A surface that mixes carboxylates with exposed hydrophobic groups is an awkward one to bind: the binder must cover the greasy patches without leaving nearby charges stripped of water and unpaired. That was the problem posed by this site on a YhzD-like protein from Salibacterium, and the binder was an antibody Fv. All structures here were modelled, and every gain, loss or neutral effect is a computational estimate, not a measurement.

Target: MNKYIYSYHIISTDEKSRFGVPASSQEEADAGIREAIADIEFTEPEDVQSITFDSVIKETDNYFECEGCT

Starting design: VH: QVQLVQSGAEVKKPGSSVKVSCKASGGTFIIPGISWVRQAPGQGLEWMGRIGFIRGKPNYAQKFQGRVTITADESTSTAYMELSSLRSEDTAVYYCASPPKYRDFYIRGDPIWGQGTMVTVSS VL: DIQMTQSPSSLSASVGDRVTITCRASQGIIGSLAWYQQKPGKAPKLLIYDASSLATGVPSRFSGSGSGTDFTFTISSLQPEDIATYYCQQGSSYPLTFGGGTKVEIK

This is the structural model for those sequences.
Amino acid sequence: MNKYIYSYHIISTDEKSRFGVPASSQEEADAGIREAIADIEFTEPEDVQSITFDSVIKETDNYFECEGCT
Amino acid sequence: QVQLVQSGAEVKKPGSSVKVSCKASGGTFIIPGISWVRQAPGQGLEWMGRIGFIRGKPNYAQKFQGRVTITADESTSTAYMELSSLRSEDTAVYYCASPPKYRDFYIRGDPIWGQGTMVTVSS
Amino acid sequence: DIQMTQSPSSLSASVGDRVTITCRASQGIIGSLAWYQQKPGKAPKLLIYDASSLATGVPSRFSGSGSGTDFTFTISSLQPEDIATYYCQQGSSYPLTFGGGTKVEIK
């Protein structure tokens, strides 16, 4: 599966971030992304706004891209 | 670096309650919420529930519904798990966990775990 | 609830061996399948997330694959420090659930 990356805005905290979901197509990712972001941000779907597709990471490039590596 | 530091071990009698704390400390990272997982001696891992610090309502595994209360205090960056009507089978190590939020990119695959809190329920 | 059936429950292998562990979900899951390593007295450590992505600092000898209901975790060349219990976890549907674990030992 490819990983689809989205930018978004959390209203309650006024924070912007990015998150990626694995999916079989962008259409599947588009359909699930709001709920997936709400889940990882520990918030409600309506708190997630301005969701914009950013990029796709192909399965063949599946070596880990680490955010927060120290 | 961010750490999750849990309260110390507890010995409880059946029928009583326990409240375990989990404090996020260190660094400038945001911890959006806390999940709770337990592990009985010699057994596997069991998810109990989670809560968000700002807006996320608590969510509990059905097995614990009615006995568990998960709360959070954003001002102290501390979450709490309270389990009531304790029985001997509640003897376990209780862990808190959460992925830290770094900068403007959030990756699901980097959770931080607390050190665990042993709760022993015995007569 | 999604039940995760993990096998084998234990295995013993030699240093350098290829080790394979499987998880089967009771219903299809999308994306949120993780593999954890746990050593005695320690919290679990994430190795693989989203079925196949390596977590930070995890050696490349660890890999994961699969989708839907069938997932596989592989250690390409077992090392002495890999002695641990391994768990899969689905994060697709609440309650989140773990597999029963696989204890890996060195012969």

Numbering runs sequentially along each chain and follows no antibody scheme. Each round mutated the working design, the best one up to that point, and was judged against it.

## Round 1: heavy R50 and light Y94

Heavy R50→Y in CDR-H2 was paired with light Y94→S in CDR-L3. The arginine had formed a salt bridge and a backbone hydrogen bond with target D39 while resting against target F42, and the tyrosine had also hydrogen-bonded to D39.

The pair was computed to be strongly unfavorable, and no reliable pose emerged. Tyrosine lacks arginine's charge and serine lacks tyrosine's reach, so D39 may have lost both partners at once.

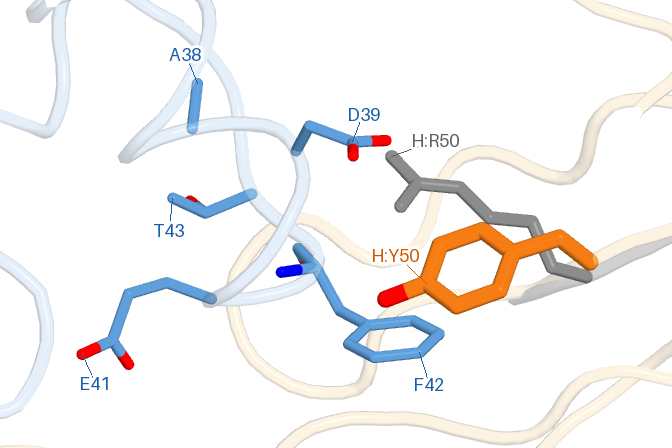
Heavy R50→Y overlaid on the earlier pose near target D39 and F42, with the old side chain gray, the new one orange and target residues blue. The close-ups each come from a single predicted structure, whose polar contacts are dashed; the text goes by what most predictions agree on, which may be fewer bonds.

## Round 2: heavy G33 and D104

Heavy G33→R changed a CDR-H1 glycine that grazed target F42. With it, heavy D104→K reversed the charge of a CDR-H3 residue whose backbone hydrogen-bonded to that of target R18.

The computed effect was highly unfavorable, with no dependable placement of the antibody. Arginine may have been too large for the glycine's space, or lysine may have been repelled by R18.

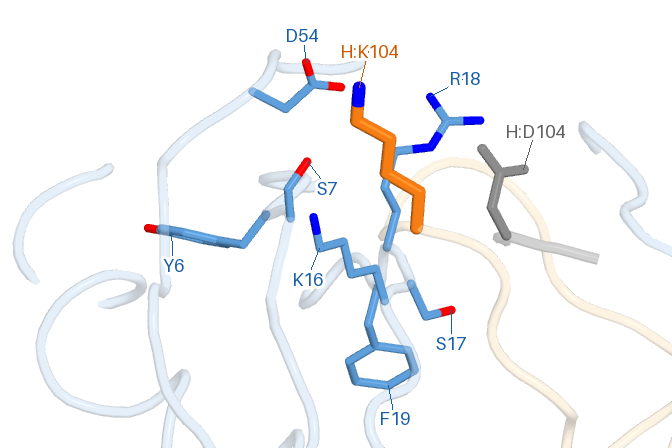
Heavy D104→K overlaid on the earlier pose near target K16, S17 and R18.

## Round 3: heavy K57

Heavy K57→N replaced a CDR-H2 lysine in only faint contact with target E44.

This was computed to be unfavorable and left the binding mode uncertain. So light a contact hardly explains the loss, although a positive charge can attract a carboxylate at a distance and asparagine cannot do the same.

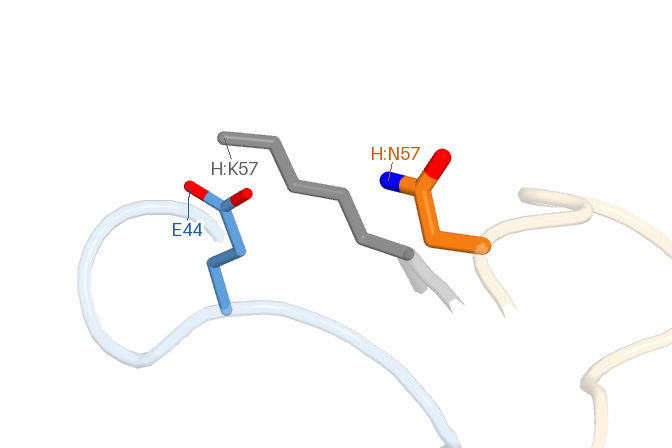
Heavy K57→N beside target E44.

## Round 4: heavy G33 and S98

Heavy G33→P, at the edge of target F42, came with heavy S98→L, at a CDR-H3 position with no consistent target contact.

Together they were computed to be very unfavorable and gave no trustworthy complex. Proline restricts a backbone that glycine leaves free, and leucine adds bulk at the base of CDR-H3, so either could have distorted a binding loop.

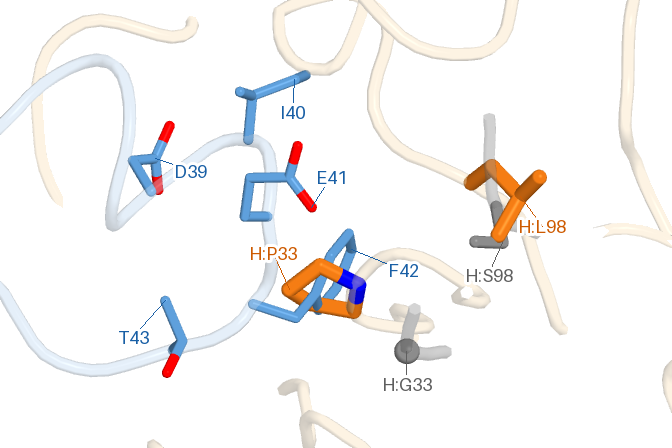
Heavy G33→P and S98→L overlaid on the earlier pose near target E41 and F42.

## Round 5: heavy G33 and G56

The mutations were heavy G33→N and, in CDR-H2, heavy G56→E. Both glycines had brushed target F42, and G56 had also skimmed target E44.

The calculation found this strongly unfavorable, without settling on a pose. Added side chains may have crowded F42, and the new glutamate would have brought negative charge close to E44.

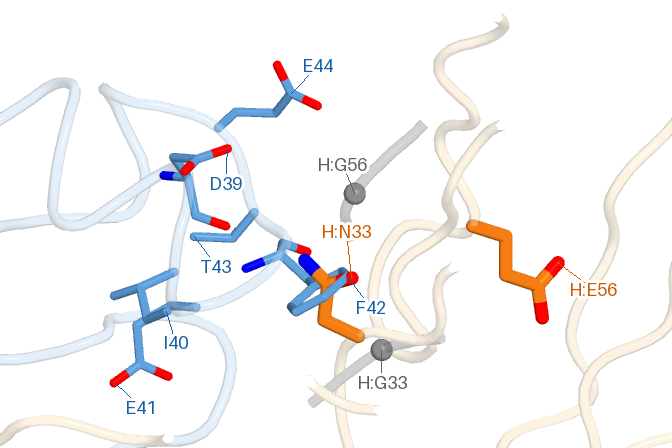
Heavy G33→N and G56→E overlaid on the earlier pose near target F42 and E44.

## Round 6: heavy R55 and F105

Heavy R55→P removed a CDR-H2 arginine that lay against target D47 in a salt bridge. Heavy F105→G removed a CDR-H3 ring that leaned on target R18.

The combination was computed to be markedly unfavorable, and its docking was unreliable. Two contacting side chains had gone and both loops had changed in flexibility, so no single cause could be picked out.

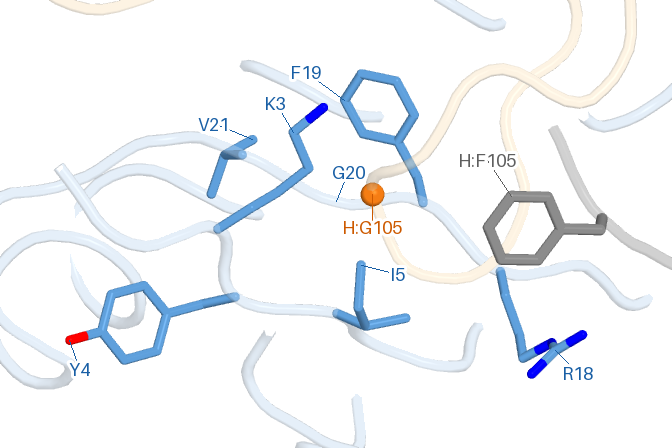
Heavy F105→G overlaid on the earlier pose near target I5, R18 and F19.

## Round 7: heavy R55 and light A55

Heavy R55→G took away the partner of target D47, while light A55→P altered a CDR-L2 position with no stable contact.

An unfavorable effect was computed, again without a credible pose. Loss of the D47 salt bridge was common to both R55 variants and is a plausible cause, though each carried a second mutation.

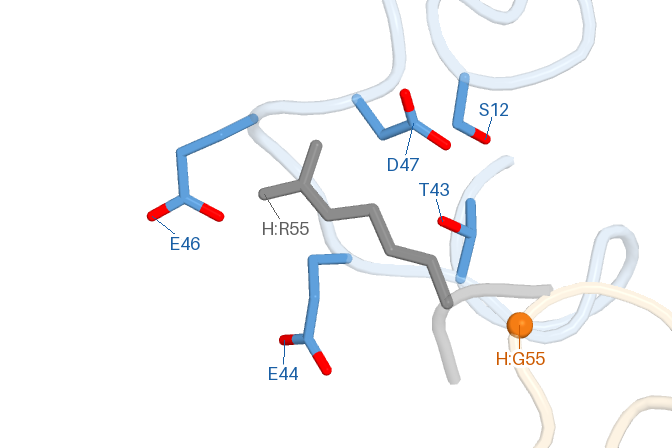
Heavy R55→G near target T43, E44 and D47.

## Round 8: heavy Y106 and I107

Heavy Y106→D and I107→L changed neighbors in CDR-H3. In the starting model, the tyrosine lay on target F19 and I40 and made a backbone hydrogen bond with target R18, and the isoleucine touched target E67.

The pair was computed to be unfavorable and could not be placed with confidence. Aspartate seems the likelier cause, since it substituted a charge for a ring next to hydrophobic residues, whereas leucine was a conservative swap.

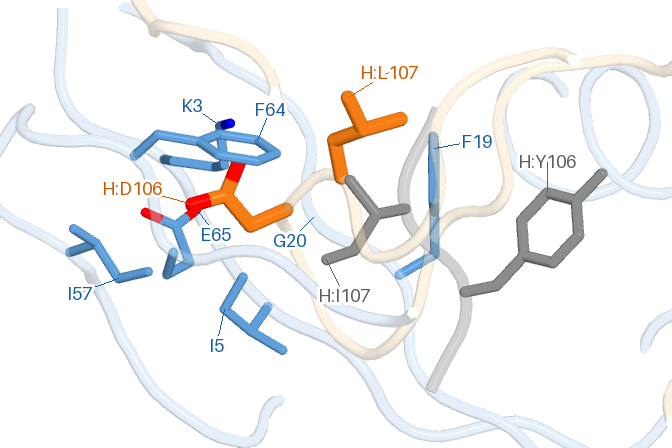
Heavy Y106→D and I107→L overlaid on the earlier pose near target I5, F19 and I57.

## Round 9: light D50

Light D50→L replaced the CDR-L2 aspartate that formed a salt bridge with target K3 and sat against target P22.

On its own, this mutation was computed to be unfavorable, and the pose became doubtful. Leucine could in principle cover a proline ring, but it offers nothing to a lysine's charge, which suggests that the pairing with K3 mattered more.

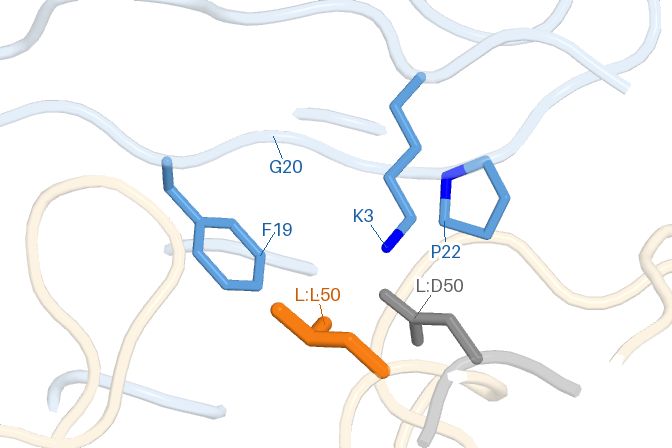
Light D50→L near target K3 and P22.

## Round 10: light G31

Light G31→A added a methyl group to a CDR-L1 residue that only just reached target P22.

It was computed to be favorable and entered the working design. The alanine packed against P22, and neighboring light I30 gained contact with target M1. The methyl probably filled a small gap beside the proline ring, and it may also have steadied the loop.

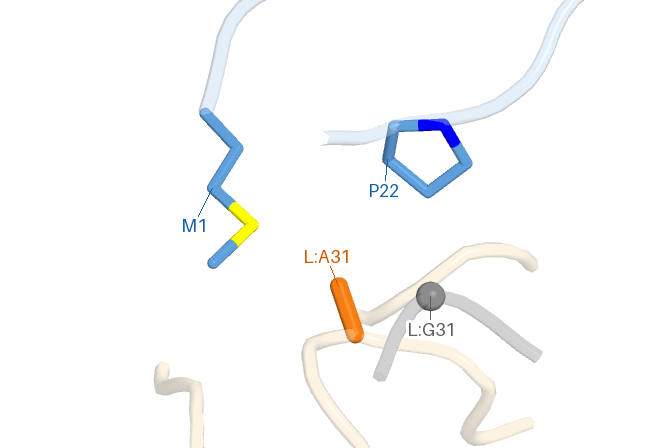
Light G31→A near target M1 and P22.

## Round 11: heavy G33

Heavy G33→W put the largest side chain where glycine had grazed target F42.

The result was computed to be severely unfavorable, with no convincing complex. Here the position was tested alone, and the outcome matched those of the variants containing arginine, proline or asparagine. The simplest inference is that it needed glycine's small size or backbone freedom.

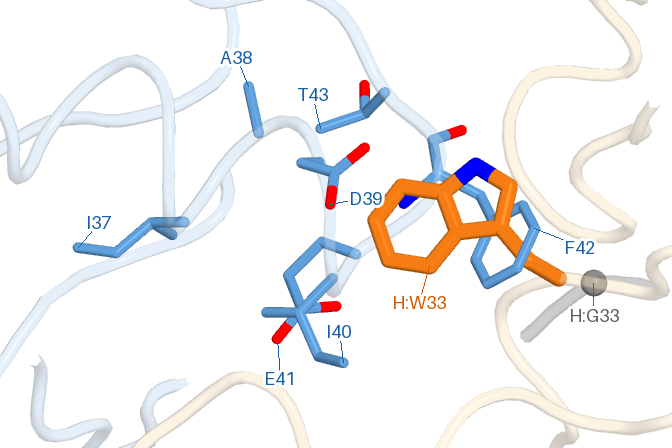
Heavy G33→W overlaid on the earlier pose near target I40, E41 and F42.

## Round 12: heavy P32 and light S32

Heavy P32→L changed a CDR-H1 proline that rested on target F42, and light S32→Y changed a CDR-L1 serine with no persistent contact.

The two were computed to be favorable, and both were carried forward. The leucine covered target E41 as well as F42, and the tyrosine joined light A31 on target P22. Aromatic rings stack well against proline, and leucine suits a phenyl ring, so either or both may have helped.

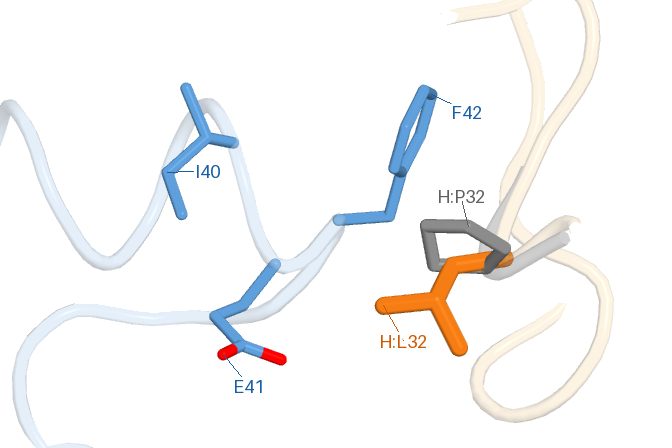
Heavy P32→L near target I40, E41 and F42.

## Round 13: heavy F105 and light L96

Heavy F105→P was combined with light L96→Y in CDR-L3. By then the phenylalanine only skimmed target S17, R18 and C66, and the leucine made no lasting contact.

This was computed to be favorable, so both joined the working design. The proline nestled against target I5 and R18, and the tyrosine lay against target D39 and hydrogen-bonded to it. The pose also shifted: heavy R103 gained a salt bridge with target E15, while heavy Y106 lost its contacts with target F19, I40 and E41. A stiffer CDR-H3, another donor for D39 or the new pose could each account for the gain.

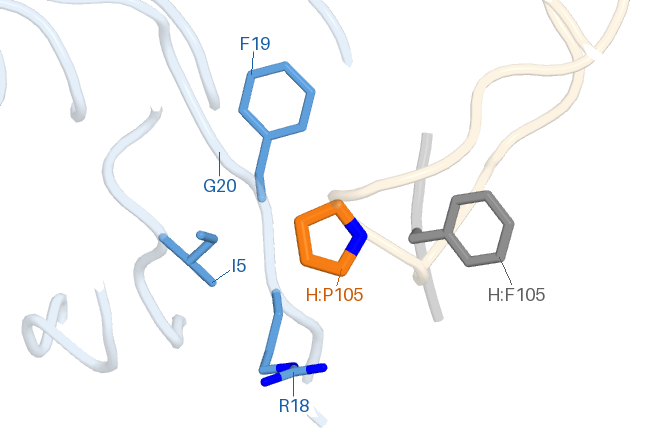
Heavy F105→P near target I5, R18 and F19, with the old binder overlaid on the new pose.

## Round 14: heavy K101

Heavy K101→R exchanged one cation for another at a CDR-H3 position that formed salt bridges with target E15 and E41.

The mutation was computed to be about neutral and was not kept. The arginine lay on target F19 instead of bridging the glutamates, so the new packing may have roughly offset the lost ion pairs.

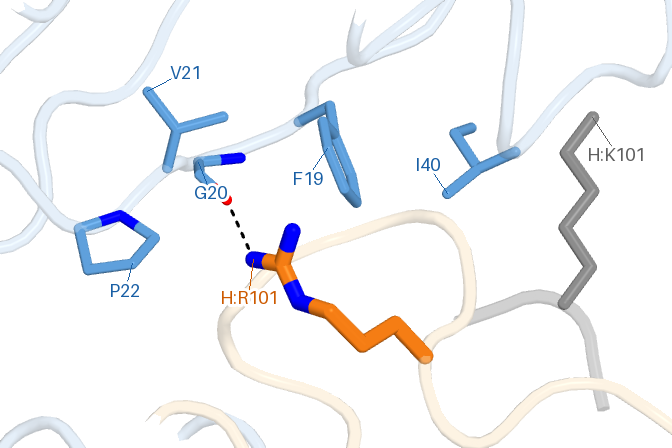
Heavy K101→R near target F19 and I40, with the old binder overlaid on the new pose.

## Round 15: heavy I107

Heavy I107→Y enlarged a CDR-H3 residue that no longer had a regular contact with the target.

Little change was computed, and isoleucine stayed. The tyrosine merely brushed target E65, suggesting that this position had room for a ring but little for it to grip.

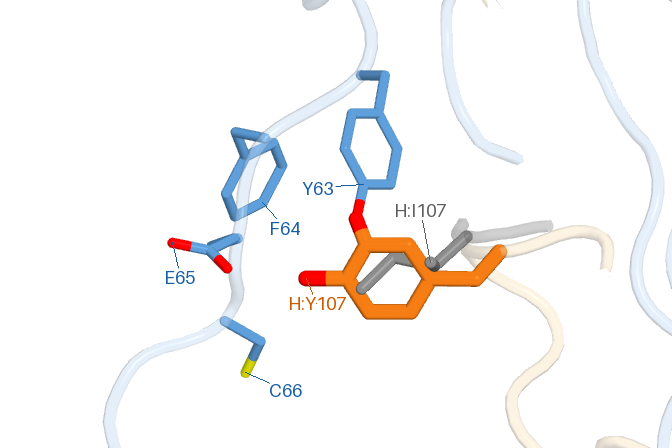
Heavy I107→Y near target F64, E65 and C66.

## Round 16: heavy R50 and light I30

Heavy R50→I removed the arginine that paired with target D39 and lay on target F42. Light I30→F enlarged a CDR-L1 residue in contact with target M1 and E28.

The computed outcome was strongly unfavorable, and no pose could be trusted. As in round 1, D39 had lost its counter-charge, which points toward R50, although the phenylalanine may also have fitted poorly.

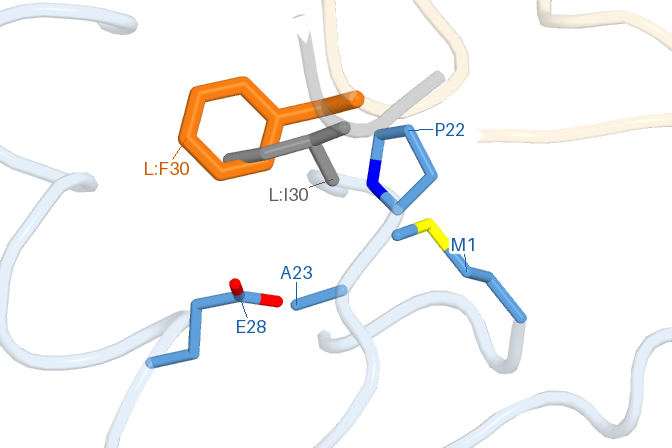
Light I30→F near target M1, P22 and E28.

## Round 17: heavy L32 and light A31

Heavy L32→P restored proline where leucine had covered target E41 and F42. Light A31→S added a hydroxyl to the residue against target P22.

The pair was computed to be unfavorable and was dropped. Proline kept only the F42 contact, and serine still touched P22. Elsewhere, heavy R55 reached target S12 and heavy K57 gained a backbone hydrogen bond with target E44. These gains apparently failed to make up for less coverage of E41, a more polar neighbor for P22, or both.

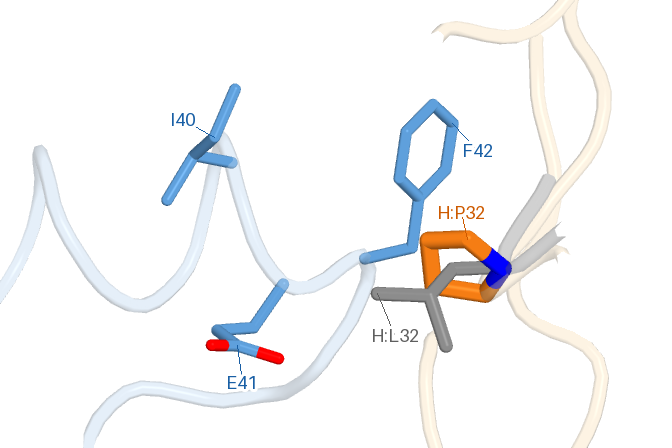
Heavy L32→P near target E41 and F42.

## What the predictions favored

The best design came from round 13 and carried heavy P32→L and F105→P with light G31→A, S32→Y and L96→Y. It was computed to be far more favorable than the start, and its interface was predicted with moderate confidence.

Final design: VH: QVQLVQSGAEVKKPGSSVKVSCKASGGTFIILGISWVRQAPGQGLEWMGRIGFIRGKPNYAQKFQGRVTITADESTSTAYMELSSLRSEDTAVYYCASPPKYRDPYIRGDPIWGQGTMVTVSS VL: DIQMTQSPSSLSASVGDRVTITCRASQGIIAYLAWYQQKPGKAPKLLIYDASSLATGVPSRFSGSGSGTDFTFTISSLQPEDIATYYCQQGSSYPYTFGGGTKVEIK

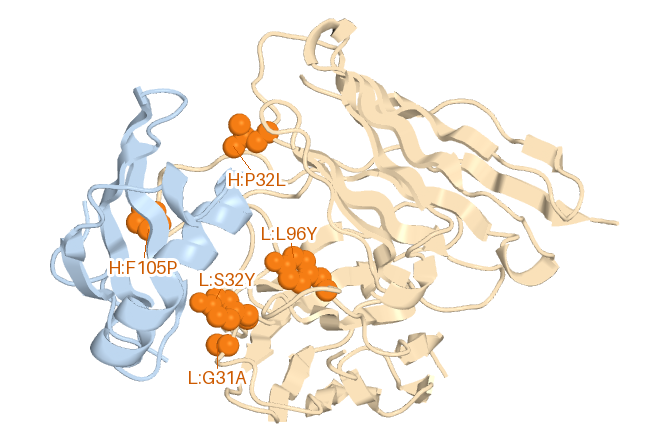
The whole final complex, with the target pale blue, the binder pale orange and side chains that differ from the start as orange spheres.

The predictions favored complementary partners for the target's charges. Target D39 was held by heavy R50 and the tyrosines at light 94 and 96, target D47 by heavy R55, and target E15 and E41 by heavy K101, with heavy R103 also on E15. Single mutations supported keeping a cation at heavy 57, near target E44, and an acid at light 50, facing target K3. The evidence for R50 and R55 came only from paired mutations.

Between the charges, the models preferred close, largely nonpolar packing: alanine at light 31 and tyrosine at light 32 on target P22, leucine at heavy 32 on target F42, and proline at heavy 105 against target I5 and R18. Of these, only the alanine was tested alone. Heavy 107 tolerated a ring, and heavy 101 either cation. The predictions argued against replacing heavy G33, introducing acids at heavy 56 or 106 (both tested only in pairs), and exchanging salt-bridging side chains for uncharged ones.